# Editing a minibinder against PTS sugar transporter subunit IIA

The target is subunit IIA of a PTS sugar transporter from Anaerostipes, or possibly one domain of it.

Target sequence: MNIEDLMTEEKILLYADIHTKEEMIEQLSNLLTGGMDSETKSRLMKEVWKREKDGFTAIGNSVALAHAVSDFISEVSIVCIRSEHEIDWAPQQHVNKNRMVRLVFLFVIPEIMVDDEDREELEVLKQVVLKAGRTEIVQGLLKAVDKEEFRNIISG

The starting design, an 88-residue minibinder: MDKEDELVDEFLDLIEDRLPFKSRKAKKNAALFFLWFAAARAQINNFEDKEEYIKETLEEIKEDLKIDSEHDKKIRELLKKFVELQKQ

Backbone model:
């Protein structure tokens, strides 16, 4: 299983007109739960905000790694949005020098994973997280002109 | 992977009572992500002094998980090993 098996084109949004952390979390949740009911979206947003209240998920180089461990979404899921605008990702009570982001990943990890396929998906999720920590990868993702190039860079 | 798994289990043994999940498997998944997050952040920030980065990450872990200083030395050593392991 490879990164492109989880990060299909519908999991990626480029050139987004998003200005705030609230908008970004909502849009990431929409993208991830597309084809699911509105209650699932609401529950996901609630879990993501719980994590964001407890800690800072920006890592530098305009990247944030939002995430939730979920008992209501049964698959490892990854979505990513690149905004045209810089977004202040810091919680009110935290100060961090790397607080401005444009590229935000949302990761969902099922609370219960029951088979070997789930383990392969978790390994792919690990590779995406670690690649988002590589400066040359991120700089390429920020400059990617379309989803095909984006997927090639994150997969390469 | 066996070595990564050992480090995650050591980390989890120190912090599992702070994770809001019912099963150890779910807690382990959350702990894994936390450590991968720390490794990714270490790569981006290009810290010349890894000791300072590790101390900063430890303080964020303590704040995020609401833990005291009892395990600071063990958690700091685990973070160093885990970050080095990911440089392959």
């Amino acid at each position: 299983m490879n990164i492109e098996d989880l990060m299909t084109e519908e999991k990626i949004l480029l050139y987004a007109d998003i200005h705030t952390k609230e908008e970004m979390i909502e849009q990431l949740s929409n993208l991830l739960t597309g084809g699911m009911d509105s209650e699932t979206k609401s529950r996901l947003m609630k879990e993501v905000w719980k994590r964001e209240k407890d800690g800072f998920t920006a890592i530098g180089n305009s990247v944030a790694l939002a995430h939730a461990v979920s008992d209501f979404i049964s698959e490892v899921s990854i979505v990513c949005i690149r905004s045209e605008h810089e977004i202040d990702w810091a919680p009110q009570q935290h100060v961090n020098k790397n607080r401005m982001v444009r590229l935000v990943f949302l990761f969902v990890i099922p609370e219960i994973m029951v088979d070997d396929e789930d383990r392969e998906e978790l390994e792919v999720l690990k590779q995406v997280v670690l690649k988002a920590g590589r400066t040359e990868i991120v700089q390429g993702l920020l400059k990617a002109v379309d989803k095909e190039e984006f997927r090639n860079i994150i997969s390469g | 992977m066996d070595k990564e798994d050992e480090l995650v289990d050591e980390f989890l043994d120190l912090i599992e009572d702070r994770l809001p999940f019912k099963s150890r498997k779910a807690k382990k998944n959350a702990a894994l992500f936390f450590l991968w997050f720390a490794a990714a952040r270490a790569q981006i920030n290009n810290f010349e002094d890894k000791e300072e980065y590790i101390k900063e990450t430890l303080e964020e872990i303590k704040e995020d998980l609401k833990i005291d200083s009892e395990h600071d030395k063990k958690i700091r050593e685990l973070l160093k090993k885990f970050v080095e392991l990911q440089k392959q």

The target's site includes strand residues L65, H67, F107 and I109, a helix carrying L122, K126 and V129, and a loop from D54 to N61. The binder meets it mainly through helix 2. Nothing here is measured: all structures and effects on binding are a model's predictions.

Each step edits the template, the best design so far, and its edits carry forward only if it ranks higher. Target residues are labelled as such; all others are the binder's.

## 1. L32F + F33R + Q43E

F33 sits against target H67, F107, I109, L125 and V129, L32 grazes target L122, and Q43 hydrogen-bonds to the target's L130 backbone. What happens when all three change?

Result: The design ranks far lower, and the model cannot place it reliably. Burying arginine's charge in a largely hydrophobic patch is one plausible cause.

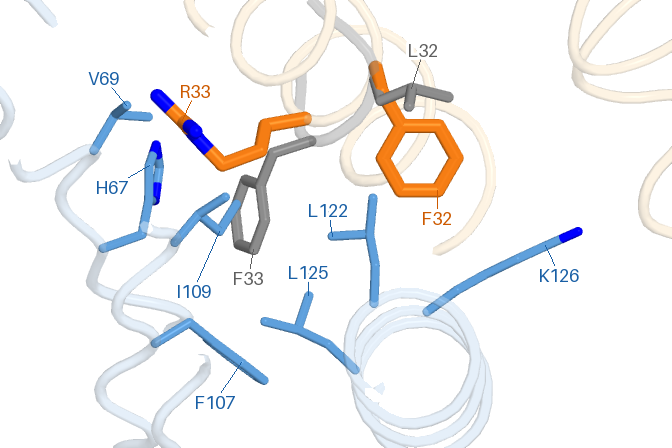
F33R and L32F laid onto the earlier pose, with old side chains gray, new ones orange, and target residues, including H67, F107 and L122, blue. Each close-up shows one of several predicted models, with close polar atoms joined by dashes; the text counts only contacts that most of the models share.

## 2. A40P + N46S

A40 touches target V129, while loop residue N46 has no lasting partner. How do proline and serine fare?

Result: The pair is predicted to weaken binding greatly. P40 still meets target V129, but F37 and I44 lose target I59, and Q43 loses its hydrogen bond. Proline probably distorts helix 2.

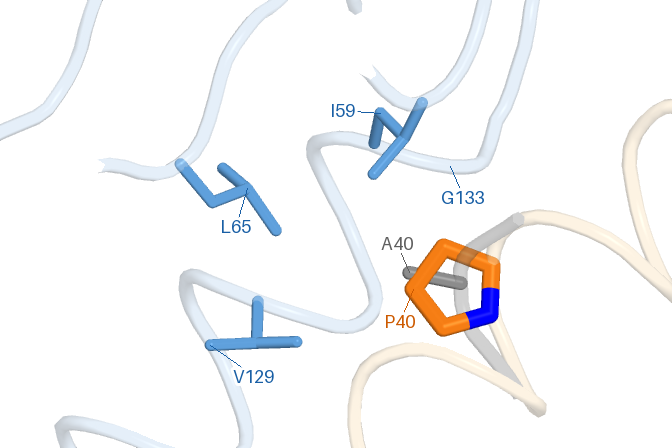
A40P near target I59, L65 and V129.

## 3. A40F + Q43E

What if A40, beside target V129, becomes aromatic, and Q43, bonded to the target's L130 backbone, becomes acidic?

Result: The variant ranks far worse, with no dependable binding arrangement. Phenylalanine may not fit, and glutamate cannot donate a hydrogen bond as glutamine does.

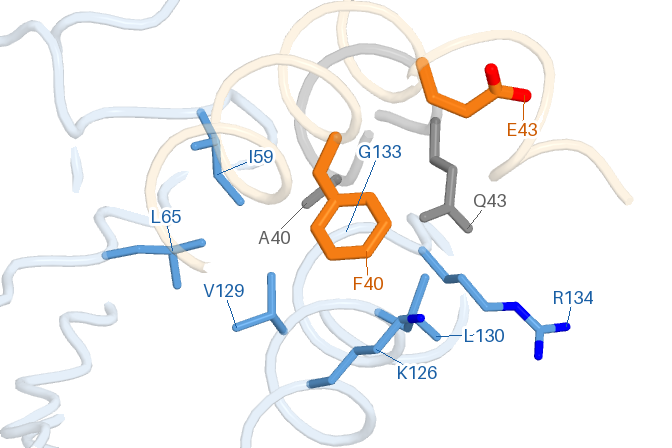
A40F and Q43E near target V129, L130 and G133.

## 4. W36Y + A40E + I44G

W36 lies along target L122, L125, K126 and V129, A40 touches target V129, and I44 covers target I59, G60, N61 and G133. What does replacing this stripe do?

Result: A much weaker binder is expected, and its placement is uncertain. The edits likely remove hydrophobic surface while pushing a charge into the interface.

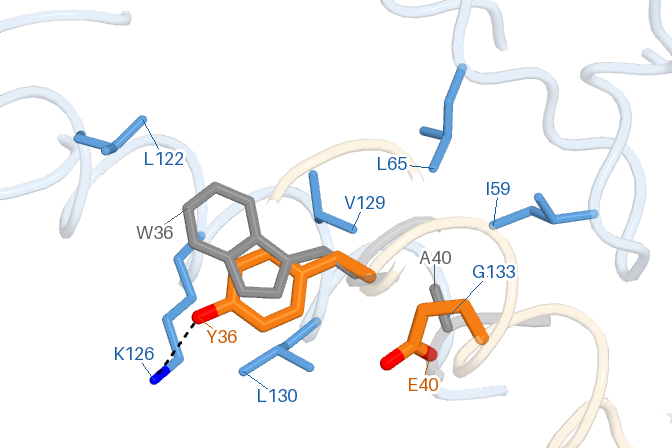
W36Y and A40E near target I59, L122 and V129.

## 5. F37M + D64F

F37 contacts target T57, I59 and L65, and D64 forms a salt bridge with target R51. How do methionine and phenylalanine compare?

Result: The design is predicted to bind better and becomes the template. M37 keeps only target T57, F64 rests against target R51 and D54, and E60 gains target F56. A flexible chain may fit better at 37, or the ring at 64 may add useful surface.

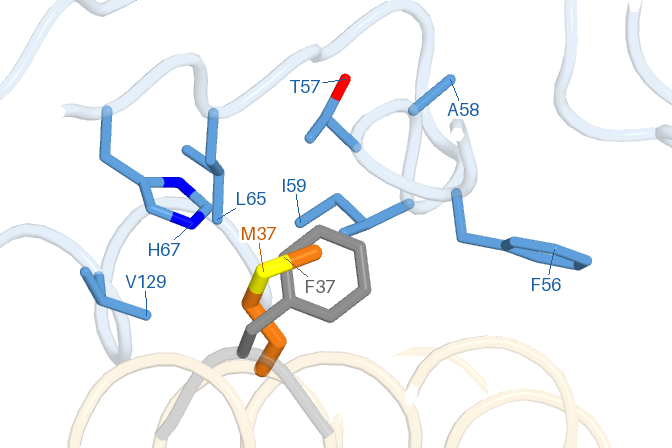
F37M near target T57, I59 and L65.

## 6. A30Q + W36Y + R41S

A30 grazes target V69, and W36 spans the target's L122–V129 stretch. R41 touches target I59 and bonds to the target's F56 backbone. What follows from editing them together?

Result: The variant ranks lower. Q30 gains a hydrogen bond to target H67, but Y36 misses target L122 and L125, and S41 lacks the backbone bond. The losses probably outweigh the gain.

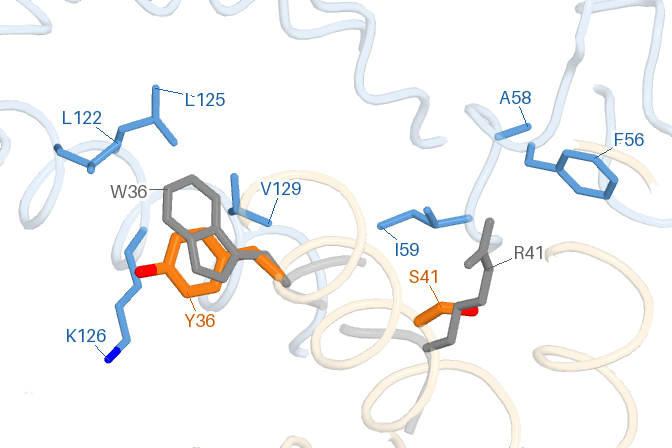
W36Y and R41S near target F56, I59, L122 and L125.

## 7. K25Q + A26S + E56I

K25 bonds to the target's M113 backbone, A26 touches target E111, and E56 just reaches target N98. How does this trio fare?

Result: It is predicted to strengthen binding and joins the template. Q25 gives up target M113, S26 stays against target E111, and I56 settles on target F56. That hydrophobic contact may explain the gain, though it is not tested alone.

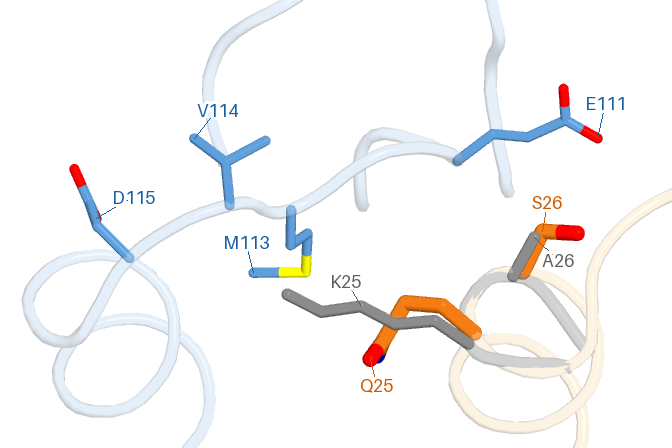
K25Q and A26S near target E111 and M113.

## 8. W36Y + I44A + Q86L

W36 now touches target I109 as well as the target's helix. I44 meets target I59, G60 and G133, and Q86 hydrogen-bonds to target K126. What do their replacements do?

Result: The design ranks far worse. Y36 retains only target K126 and V129, A44 trades its packing for a backbone hydrogen bond with target G133, and L86 loses the bond to target K126. Reduced hydrophobic coverage is a likely cause.

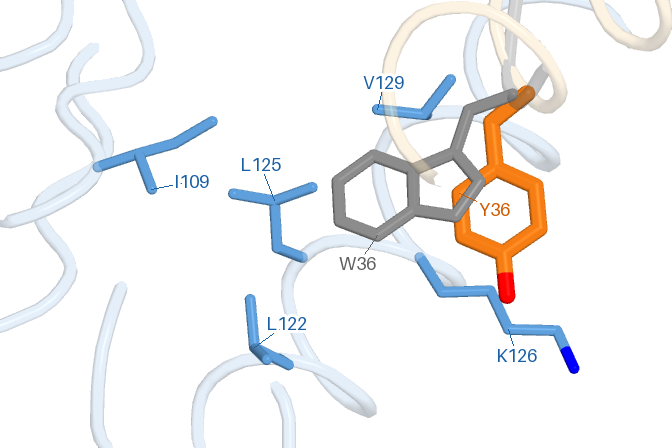
W36Y near target I109, L122, L125, K126 and V129.

## 9. Q43I + E59K

Q43 bonds to the target's L130 backbone, and E59 leans on target F56. What comes of isoleucine and lysine here?

Result: The variant is predicted to bind worse. I43 still touches target G133 but has no polar group, and K59 makes no lasting contact. R41 also loses its backbone bond and E60 its salt bridge to target R51, so missing polar links may be responsible.

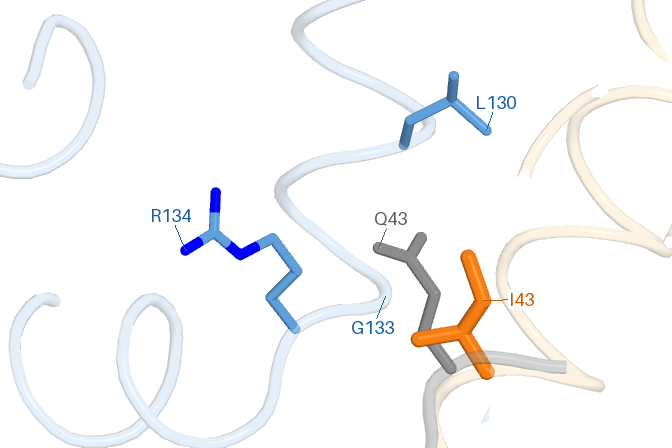
Q43I near target L130, G133 and R134.

## 10. R41Y + I56R

R41 bonds to the backbone of target F56, a residue I56 also touches. What if both change?

Result: This pair ranks lower. Y41 lies against target F56 and I59 without the hydrogen bond, and R56 only brushes target V95. Both edits plausibly loosen the hold on the target's loop.

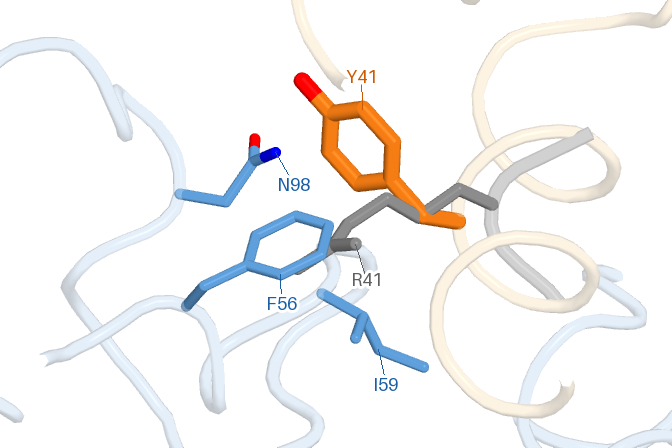
R41Y near target F56, I59 and N98.

## 11. E4V + E60R

E4 forms a salt bridge with target K126, and E60 with target R51. How does the design respond to replacing both acids?

Result: It is expected to be a far weaker binder. V4 leaves the interface, while R60 bonds to the target's F56 backbone. Losing both bridges and putting a positive charge near target R51 probably costs more than that bond returns.

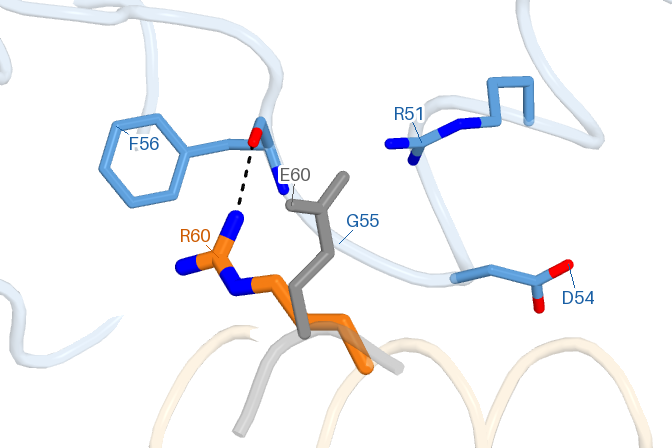
E60R near target R51, D54 and F56.

## 12. F21N + I56N

Loop residue F21 covers target V69 and E111, and I56 meets target F56. What does asparagine do at each?

Result: The edits are predicted to weaken binding. N21 scarcely reaches target V69, and N56 has no stable partner. Small polar side chains seem poor substitutes on these hydrophobic surfaces.

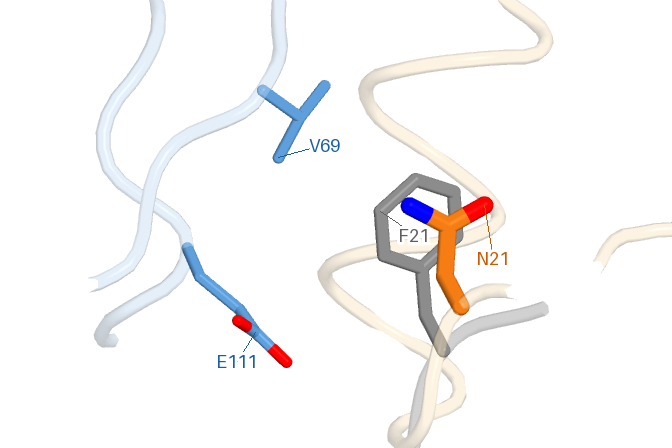
F21N near target V69 and E111.

## 13. F21D + S26R + F33I

F21 touches target V69 and E111, S26 target E111, and F33 target H67, F107 and I109. Where does this combination rank?

Result: It ranks lower, although R26 forms salt bridges with target E47 and E111. D21 loses contact, while I33 keeps the same partners. The new bridges apparently fail to offset losing the aromatic rings.

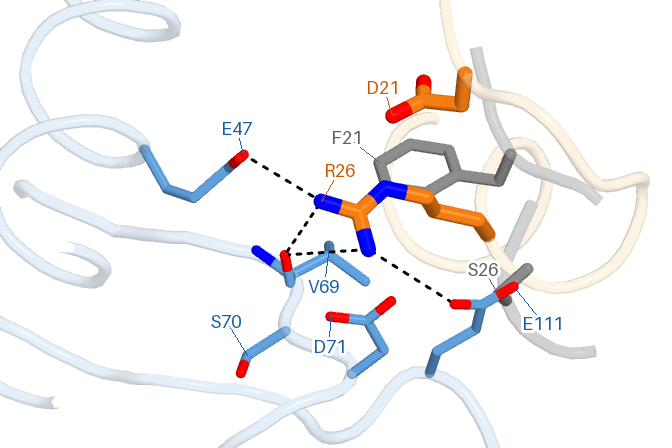
S26R and F21D near target E47, V69 and E111.

## 14. F33Y + N45P + I56F

F33 rests on target H67, F107 and I109, N45 has no regular partner, and I56 touches target F56. What is the effect of these edits?

Result: The design is predicted to bind worse. Y33 keeps only target H67, P45 skims target T135, and the binder's new F56 meets target N96 instead of target F56. Tyrosine's hydroxyl may suit the hydrophobic patch poorly.

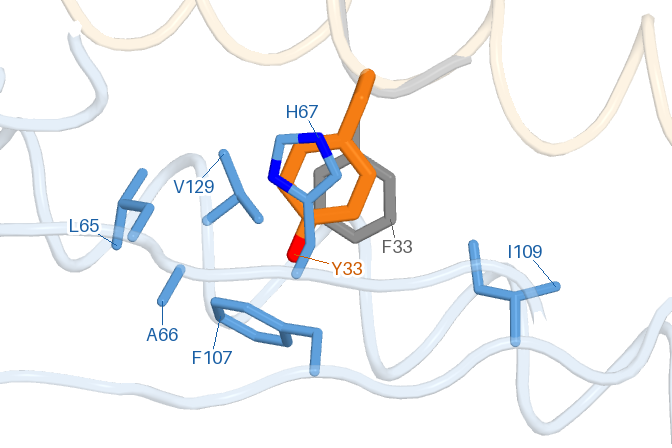
F33Y near target H67, F107 and I109.

## 15. M37L + F47G + E59K

M37 touches target T57, loop residue F47 has no lasting contact, and E59 leans on target F56. How does this set compare?

Result: It ranks higher and becomes the template. L37 reaches target T57 and L65, while G47 and K59 make no stable contact. F34 gains target R51, A40 target I59, and R41 a bond to the target's A58 backbone. Leucine may seat helix 2 better, though its share is not isolated.

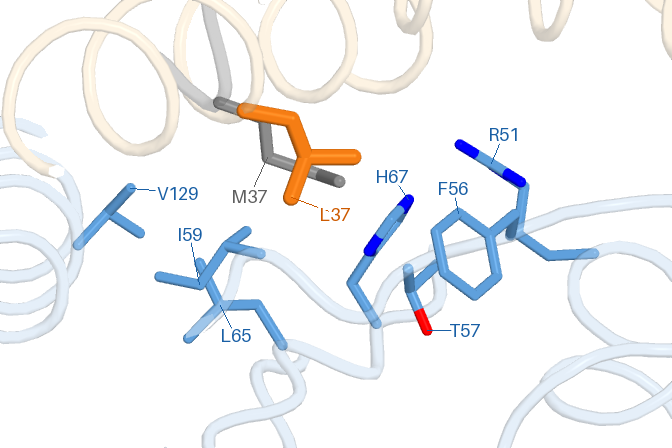
M37L near target T57, I59 and L65.

## 16. W36Y + I44A

W36 contacts target L122, L125, K126 and V129, and I44 target I59, G60, N61 and G133. What do these two edits do on the new template?

Result: They are predicted to weaken binding sharply. Y36 loses both target leucines, and A44 loses target I59 and N61 while adding a backbone bond with target G133. The smaller side chains probably leave the site underfilled.

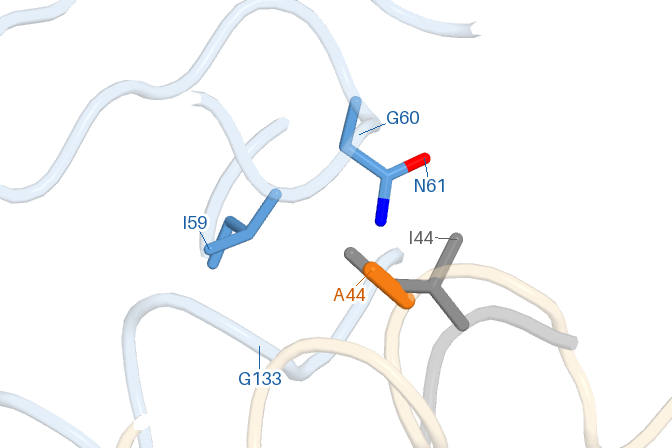
I44A near target I59, G60, N61 and G133.

## 17. W36G + Q43W + F64Q

W36 lines the target's helix, Q43 bonds to the target's L130 backbone, and F64 covers target K50, R51 and D54. What happens when all three are replaced?

Result: The design ranks far lower, and the binder shifts position. G36 hardly meets the target, W43 lies on target L130 and R134, and Q64 hydrogen-bonds to target R51. The shift suggests that tryptophan at 43 cannot stand in for the one at 36.

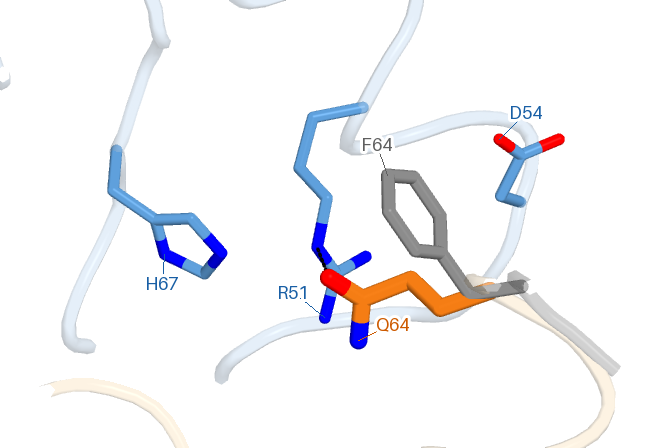
F64Q near target R51, D54 and H67, with the old binder laid onto the new pose.

## 18. W36Y + Q43I + I44A

W36 spans the target's L122–V129 stretch, Q43 bonds to the target's L130 backbone, and I44 covers target I59–N61 and G133. How does this combination fare?

Result: A much weaker binder is expected. Y36 touches target L130 but loses target L122 and L125, I43 meets target G133 and R134 without the hydrogen bond, and A44 keeps only target G133. Lost packing again seems likely to contribute.

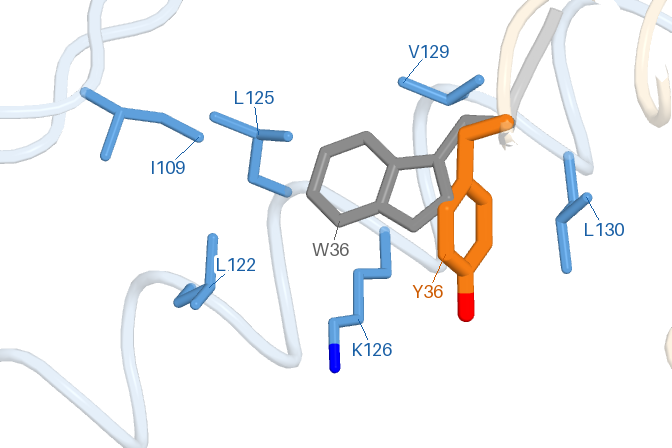
W36Y near target L122, L125, K126, V129 and L130.

## The final design and what the target favors

The best design comes from step 15 and ranks far better than the start, with a confidently predicted interface. It carries K25Q + A26S + F37L + F47G + E56I + E59K + D64F.

Final sequence: MDKEDELVDEFLDLIEDRLPFKSRQSKKNAALFFLWLAAARAQINNGEDKEEYIKITLKEIKEFLKIDSEHDKKIRELLKKFVELQKQ

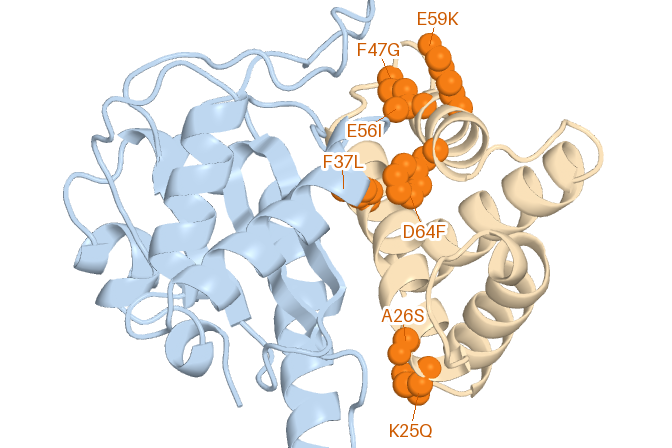
The final complex, with the target pale blue, the binder pale orange and side chains that differ from the start as orange spheres.

Because every step combines edits, preferences at single positions are inferences. The predictions favor a hydrophobic face on helix 2: phenylalanine at 33 on the target's strands, tryptophan at 36 along its helix, leucine at 37 against target T57 and L65, a small alanine at 40, and isoleucine at 44 against target I59 and G133.

Around that face, they favor R41 and Q43 as hydrogen-bond donors to the target's backbone, and acids at 4 and 60 opposite target K126 and R51. Hydrophobic F21, I56 and F64 appear to suit the edges. Designs rank lower when they put a charge or hydroxyl at 33, shrink 36 or 44, place proline, bulk or charge at 40, or remove the polar links made by 4, 41, 43 and 60.